# A nanobody against a 4Fe-4S Mo/W bis-MGD-type domain-containing protein

The target is a 4Fe-4S Mo/W bis-MGD-type domain-containing protein from Synergistota, possibly a single domain of it.

Target sequence: MIEKEFTCVVCPNGCSIKVGYEEGTPPKLISAEGARCPRGKSWAKQEIENPMRTFSSSVIVSGGDFLEASVRLTKPIPLAKIFEVMAEIKKIRLAAPLAIGDVVLANPAGTETEVIVTRNVPVKRQAL

Starting nanobody, numbered sequentially along the chain: QVQLVESGGGLVQAGDSLRLSCAASGRTFSIIFMAWFRQAPGKEREFVAAIFWSGGKTYYADSVRGRFTISKDNAKNTVNLRMNSLKSEDTAIYYCAAFVAVERSGGGYPDSKIYWGQGTQVTVSS

Predicted starting complex, target first:
């Protein structure tokens, strides 16, 4: 049994969670101590057995005030799928205007998430 | 902020070997995985190989499986790509990427982000 310590990220308390787990494919959680809420225990189990992640990135924009727009995933995806989704996002080219919330990619790598714009990009303005 | 610096690119002959390296640096961070991508002229950026920091599990694109080996050095926050039996179709700019937990006040891993290096050119002539 292997021991590891996390600082919980699901609430402001930042509980220190000590986990015991067995290596494997996937690893198996054996114990989790120190969580003060049910969400902390669930988070620790998922972190060991099937880690999920979200992230932000950017896409190239033509005809806008900015050359890029920030984007993010709407749902976490399996860690093992991240690099496939990164590659799909890097293929995207968009034209202004863009609005926050615009979906620019759906179901990348079969992950059932969406990639949405997180920055408004208006059509390019004349310089003052 | 995390910075990635690639090194090891160059001009080689078909059949030769090269080793690429990428070092991650910056304020407090923990690497979740690092990866190599490449982009040939006129083509889209494609996945090459990845290695997870915990457990060291590796993944390879079919086009490089058996020829390329990804490895890591935890102490130096460095990933390496050993490229053997290079072919002309391996000519590309090779980009390092890292998925990292970026520590913020309050403890734990409040953010995870992807960082890219600026790339290193590998040219394989026949």
């Amino acid at each position: 049994m292997i021991e590891k310590e996390f600082t919980c990220v699901v609430c402001p308390n930042g509980c220190s969670i000590k986990v015991g787990y067995e290596e494997g494919t996937p690893p198996k959680l054996i114990s989790a101590e120190g969580a003060r809420c049910p969400r902390g225990k669930s988070w620790a189990k998922q972190e060991i057995e099937n880690p999920m992640r979200t992230f932000s990135s950017s896409v190239i924009v033509s005809g806008g005030d900015f050359l890029e727009a920030s984007v993010r995933l709407t749902k976490p995806i399996p860690l093992a799928k991240i690099f496939e989704v990164m590659a799909e996002i890097k293929k995207i080219r968009l034209a202004a205007p863009l609005a926050i919330g615009d979906v620019v990619l759906a179901n990348p790598a079969g992950t059932e998430t969406e990639v949405i714009v997180t920055r408004n990009v208006p059509v390019k303005r004349q310089a003052l | 902020q995390v910075q990635l610096v690639e090194s090891g690119g160059g001009l080689v002959q078909a059949g030769d070997s090269l080793r690429l390296s990428c070092a991650a640096s910056g304020r407090t961070f923990s690497i979740i995985f690092m990866a190599w991508f490449r982009q040939a002229p006129g083509k889209e950026r494609e996945f090459v190989a990845a290695i997870f920091w915990s457990g060291g599990k590796t993944y390879y694109a079919d086009s490089v499986r058996g020829r390329f080996t990804i490895s890591k050095d935890n102490a130096k926050n460095t990933v390496n790509l050993r490229m053997n039996s290079l072919k002309s179709e391996d000519t590309a700019i090779y980009y390092c990427a890292a998925f990292v937990a970026v520590e913020r006040s309050g403890g734990g891993y409040p953010d995870s982000k992807i960082y890219w290096g600026q790339g290193t050119q590998v040219t394989v002539s026949s």

None of these binders has been made or assayed, so every structure and binding effect here is a prediction.

## CDR1 and the base of CDR3

The first candidate, Phe33Met in the binder's CDR1, ranks lower than the starting design. It trades an aromatic ring for a flexible chain, but neither design docks convincingly, so contacts cannot explain the drop. The start remains the running best.

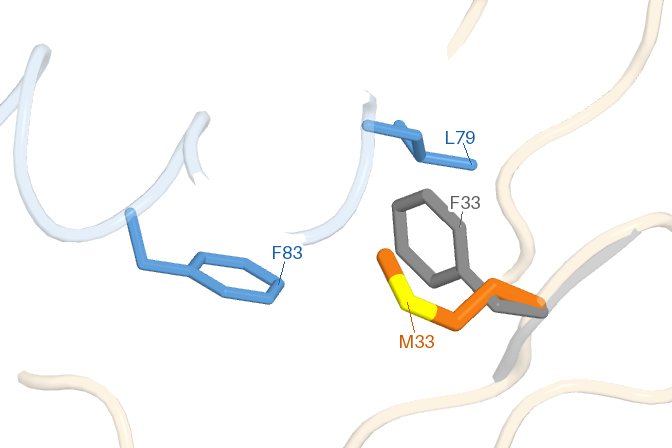
Phe33Met near target Leu79 and Phe83, with the old binder laid onto the new pose; in close-ups the old side chain is gray, the new one orange and the target's residues blue. In every panel, a dashed line is a polar contact in that particular model; some don't hold up in repeat predictions, and the text doesn't count them.

Phe99Trp, in CDR3, also ranks lower and is dropped. With the larger ring the placement is still uncertain, leaving no reliable contacts to interpret.

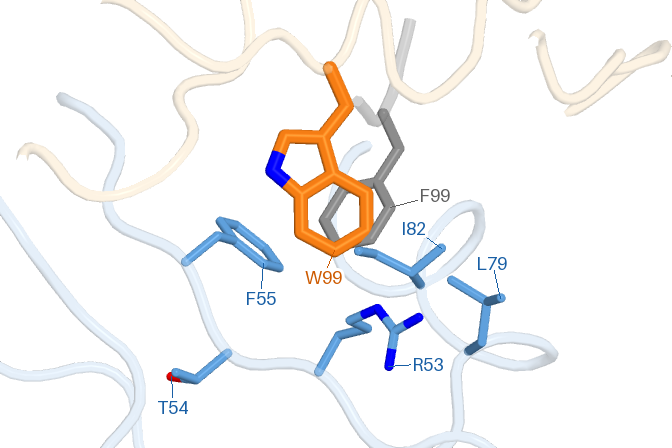
Phe99Trp with target Arg53, Thr54, Phe55, Leu79 and Ile82.

Phe99Leu ranks far higher and becomes the running best. The nanobody now has a well-defined pose, with Leu99 resting against the target's Phe55. Since tryptophan does worse than phenylalanine and leucine much better, I infer that this spot suits a hydrophobic side chain less bulky than an aromatic ring.

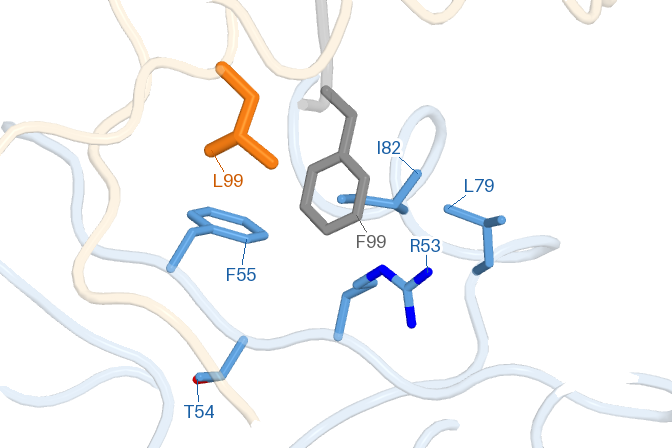
Phe99Leu with target Arg53, Thr54, Phe55, Leu79 and Ile82.

## CDR2 and the face toward the target helix

Lys57Arg, in CDR2, leaves the ranking about level. The lysine has no persistent partner, and the arginine, with the same charge and a little more reach, only grazes the target's Pro27. The running best keeps its lysine.

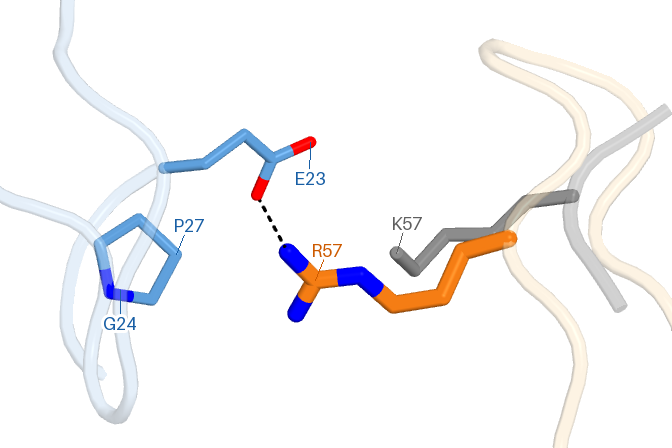
Lys57Arg with target Glu23, Gly24 and Pro27.

Phe33Trp is expected to hurt badly and is set aside. In the running best, Phe33 lies against Ile82, Phe83 and Met86, a hydrophobic patch on a target helix. With tryptophan the pose becomes unreliable, perhaps because the indole is too large for a space that a phenyl ring already fills.

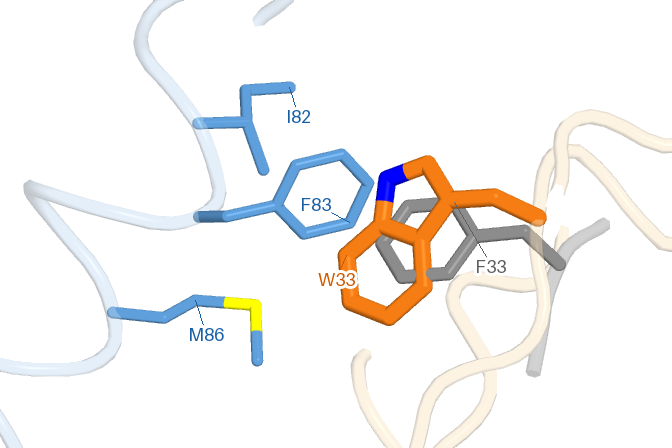
Phe33Trp with target Ile82, Phe83 and Met86.

The candidate carrying Phe33Met + Tyr59Phe ranks far lower, so neither swap stays. Both original rings meet that helix, with CDR2's Tyr59 against the target's Phe83, and the variant has no dependable placement. Methionine at 33 already did worse in the starting design, which makes it a suspect, but the cost of removing the tyrosine's hydroxyl cannot be separated out.

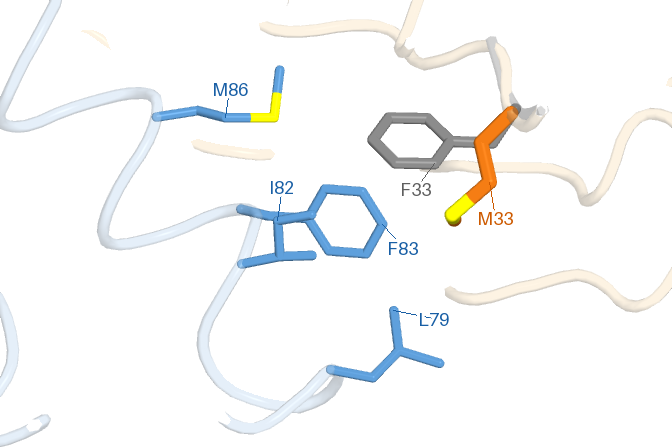
Phe33Met in the variant laid onto the earlier design's pose, with target Leu79, Ile82, Phe83 and Met86.

Ser54Asn makes no real difference to the ranking and is not adopted. Both small polar side chains can form hydrogen bonds, but in this setting neither finds a lasting partner from CDR2.

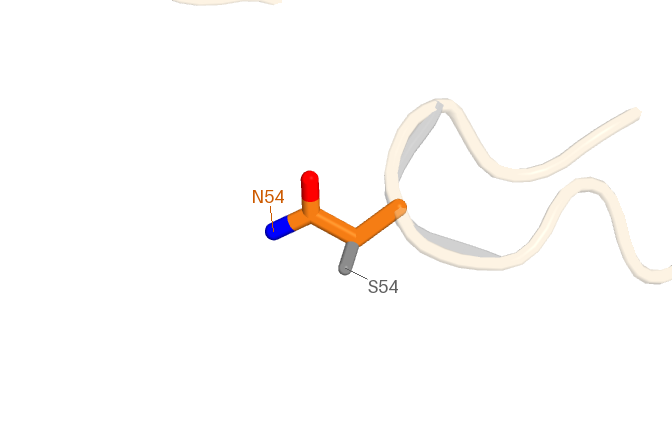
Ser54Asn, with the old binder laid onto the new pose and no target residue near enough to draw.

## CDR3 along the target strand

With Lys113Tyr + Ile114Leu in CDR3, the design ranks far lower, and the running best stands. The binder's Lys113 only brushes the target's Ser56. Ile114 does more: its side chain nestles against the target's Phe55 and Met86, while its backbone hydrogen-bonds to that of Ser56, at the start of a strand. The variant no longer docks clearly, and this candidate alone cannot say which swap is responsible.

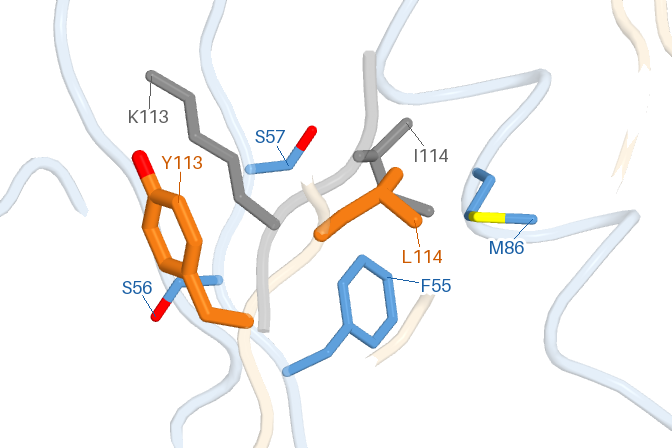
Lys113Tyr + Ile114Leu with target Phe55, Ser56, Ser57 and Met86.

Ala97Leu, at the foot of CDR3, is expected to hurt a great deal and goes no further. The alanine just reaches the target's Met86, which might look like a gap to fill, yet leucine leaves the complex without a trustworthy pose. There may be room for little more than a methyl group, against either the target or the nanobody's own neighboring side chains.

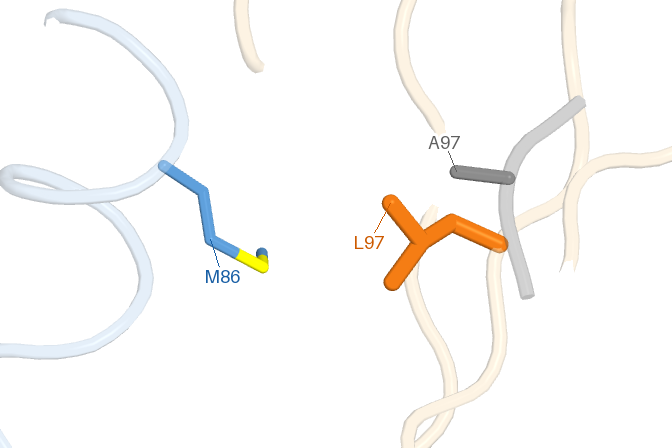
Ala97Leu with target Met86.

Lys113Tyr + Ile114Val likewise ranks far lower and is discarded. Valine keeps isoleucine's branching with one carbon fewer, but the pose that held position 114 against the target's Phe55, Ser56 and Met86 is again lost. Tyr113 is common to both pairs, so suspicion falls on it, although the lysine's faint contact does not explain such a drop.

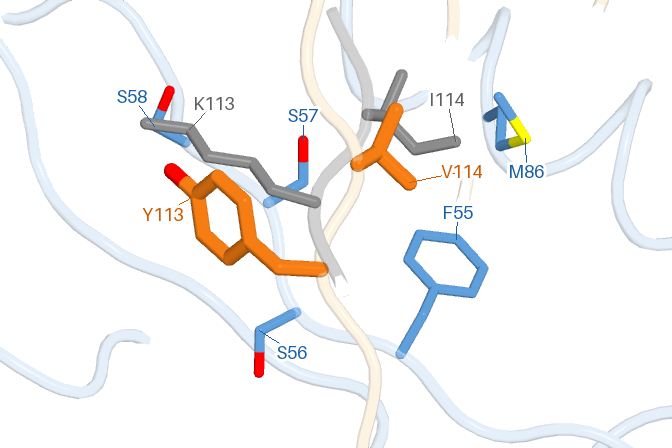
Lys113Tyr + Ile114Val with target Phe55, Ser56, Ser57, Ser58 and Met86.

## Around the hydrophobic patch and its rim

Phe52Met + Lys57Arg, both in CDR2, ranks higher, and the pair is carried into the running best. Met52 sits against the target's Leu79 as the phenylalanine did, and Arg57, unlike the unpartnered lysine, skims Gly24, Thr25 and Pro27. The binder's Phe33 now reaches Leu79 too, so the flexible methionine may let the helix settle more closely. Arginine alone changed little, but methionine is never tried alone, and the gain may need both.

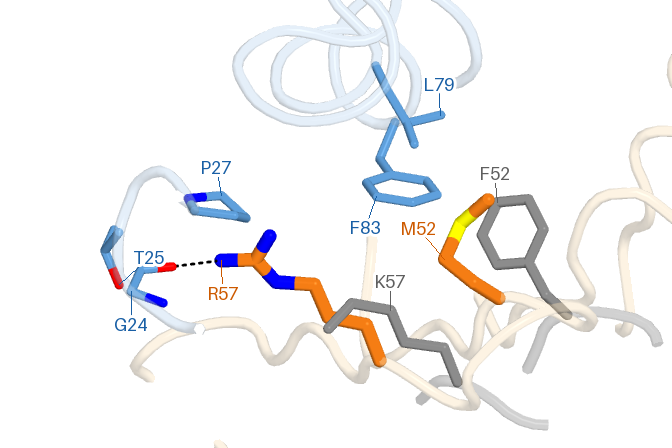
Phe52Met + Lys57Arg with target Gly24, Thr25, Pro27, Leu79 and Phe83.

On its own, Ile114Leu ranks about the same, and isoleucine stays. Leucine preserves the packing with the target's Phe55 and Met86 and the backbone hydrogen bond to Ser56, and adds a contact with Ser57. This tolerance strengthens the case against Tyr113 in the earlier pairs, with the caveat that CDR2 has since changed.

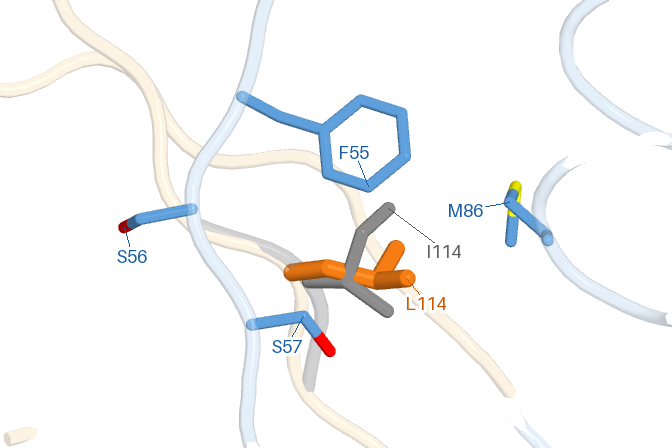
Ile114Leu with target Phe55, Ser56, Ser57 and Met86.

Ile32Glu, in CDR1, is expected neither to help nor to hurt, and is not kept. The isoleucine makes glancing contact with the target's Arg53, whereas the glutamate forms a salt bridge with it. The pairing may simply repay the cost of stripping water from the charged groups.

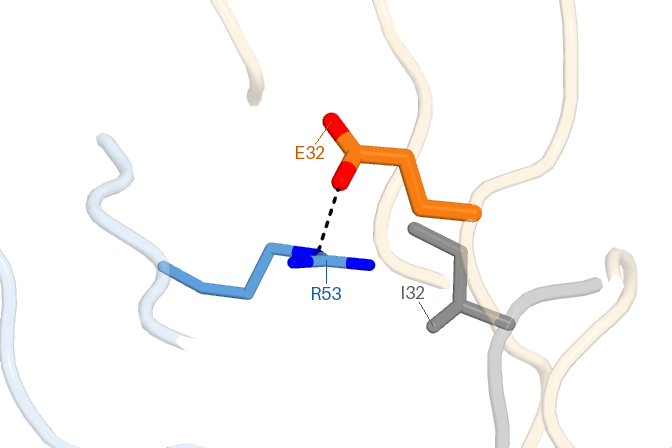
Ile32Glu with target Arg53.

Phe33Ala + Leu99Ala ranks far lower, leaving the running best unchanged. Cutting both side chains to methyl groups removes the ring that covers the target's Leu79, Ile82, Phe83 and Met86, along with the leucine against Phe55. No clear pose survives. That fits a shared hydrophobic anchor, though the loss cannot be divided between the swaps.

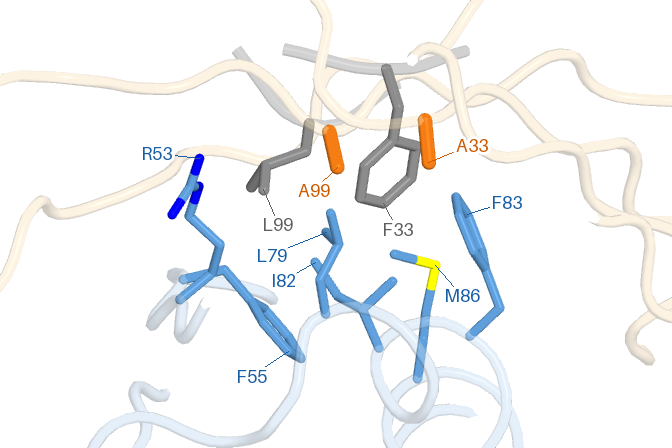
Phe33Ala + Leu99Ala with target Arg53, Phe55, Leu79, Ile82, Phe83 and Met86.

Ser54Asn, tried again on the current running best, ranks higher and is kept. Here the serine hydrogen-bonds to the target's Lys4. Asparagine instead lies against Phe6 and Thr7 on the same strand and hydrogen-bonds to the Thr7 backbone. The binder's Arg57 also gains packing against the target's Tyr21 and a hydrogen bond to the backbone of Ile48. This swap was neutral before Met52 and Arg57 arrived, so they probably position the loop where the longer amide can find a partner.

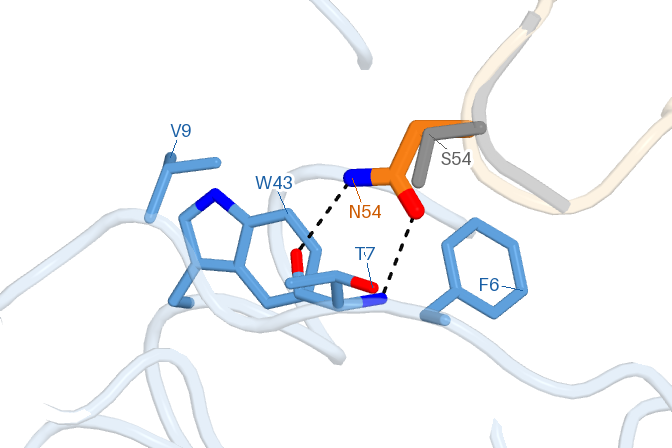
Ser54Asn, with the old binder laid onto the new pose, beside target Phe6, Thr7, Val9 and Trp43.

## The whole interface

The best design overall carries Phe52Met + Ser54Asn + Lys57Arg + Phe99Leu. It ranks far higher than the start and has a confidently predicted interface.

Final sequence: QVQLVESGGGLVQAGDSLRLSCAASGRTFSIIFMAWFRQAPGKEREFVAAIMWNGGRTYYADSVRGRFTISKDNAKNTVNLRMNSLKSEDTAIYYCAALVAVERSGGGYPDSKIYWGQGTQVTVSS

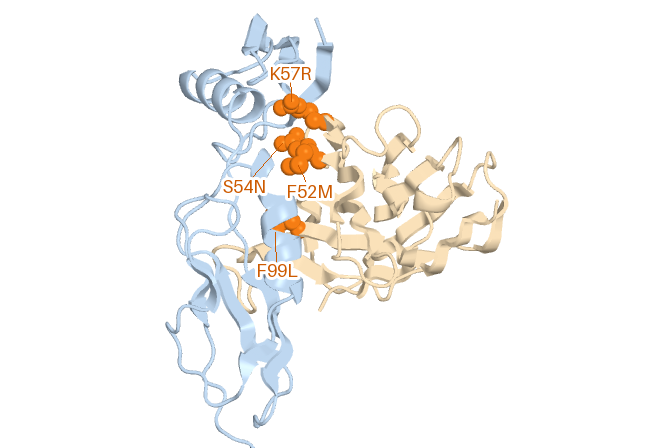
The final complex, with the target pale blue, the binder pale orange and the side chains that differ from the start as orange spheres.

The predictions favor, above all, well-fitted hydrophobic cover for the target's Leu79, Ile82, Phe83 and Met86 and the nearby Phe55. The binder's Phe33 spans the helical patch, with Met52 and Tyr59 at Leu79, and Phe37, Phe47, Ala50 and Tyr59 around Phe83. Leu99 meets Phe55, and isoleucine or leucine at 114 bridges Phe55 and Met86. The framework's Trp116 covers Met86 and Lys90. The binder's Arg45 also lies against Lys90, a close approach of like charges that no candidate probes.

Around this core, the models favor polar contacts with the target's backbone. The binder's Ser112 and Ile114 pair main chain to main chain with Ser56, and Asn54 bonds to Thr7. Arg57 reaches the backbone of Ile48, lies against Phe6 and Tyr21, and forms a salt bridge with Glu23. These CDR2 residues appear to work best as a set.

The predictions argue against tryptophan or methionine at binder position 33, aromatic rings at 99, leucine at 97, trimming 33 and 99 together and, less directly, tyrosine at 113. A salt bridge to the target's Arg53 brings no expected gain, so matching side-chain size and shape to the hydrophobic patch comes first.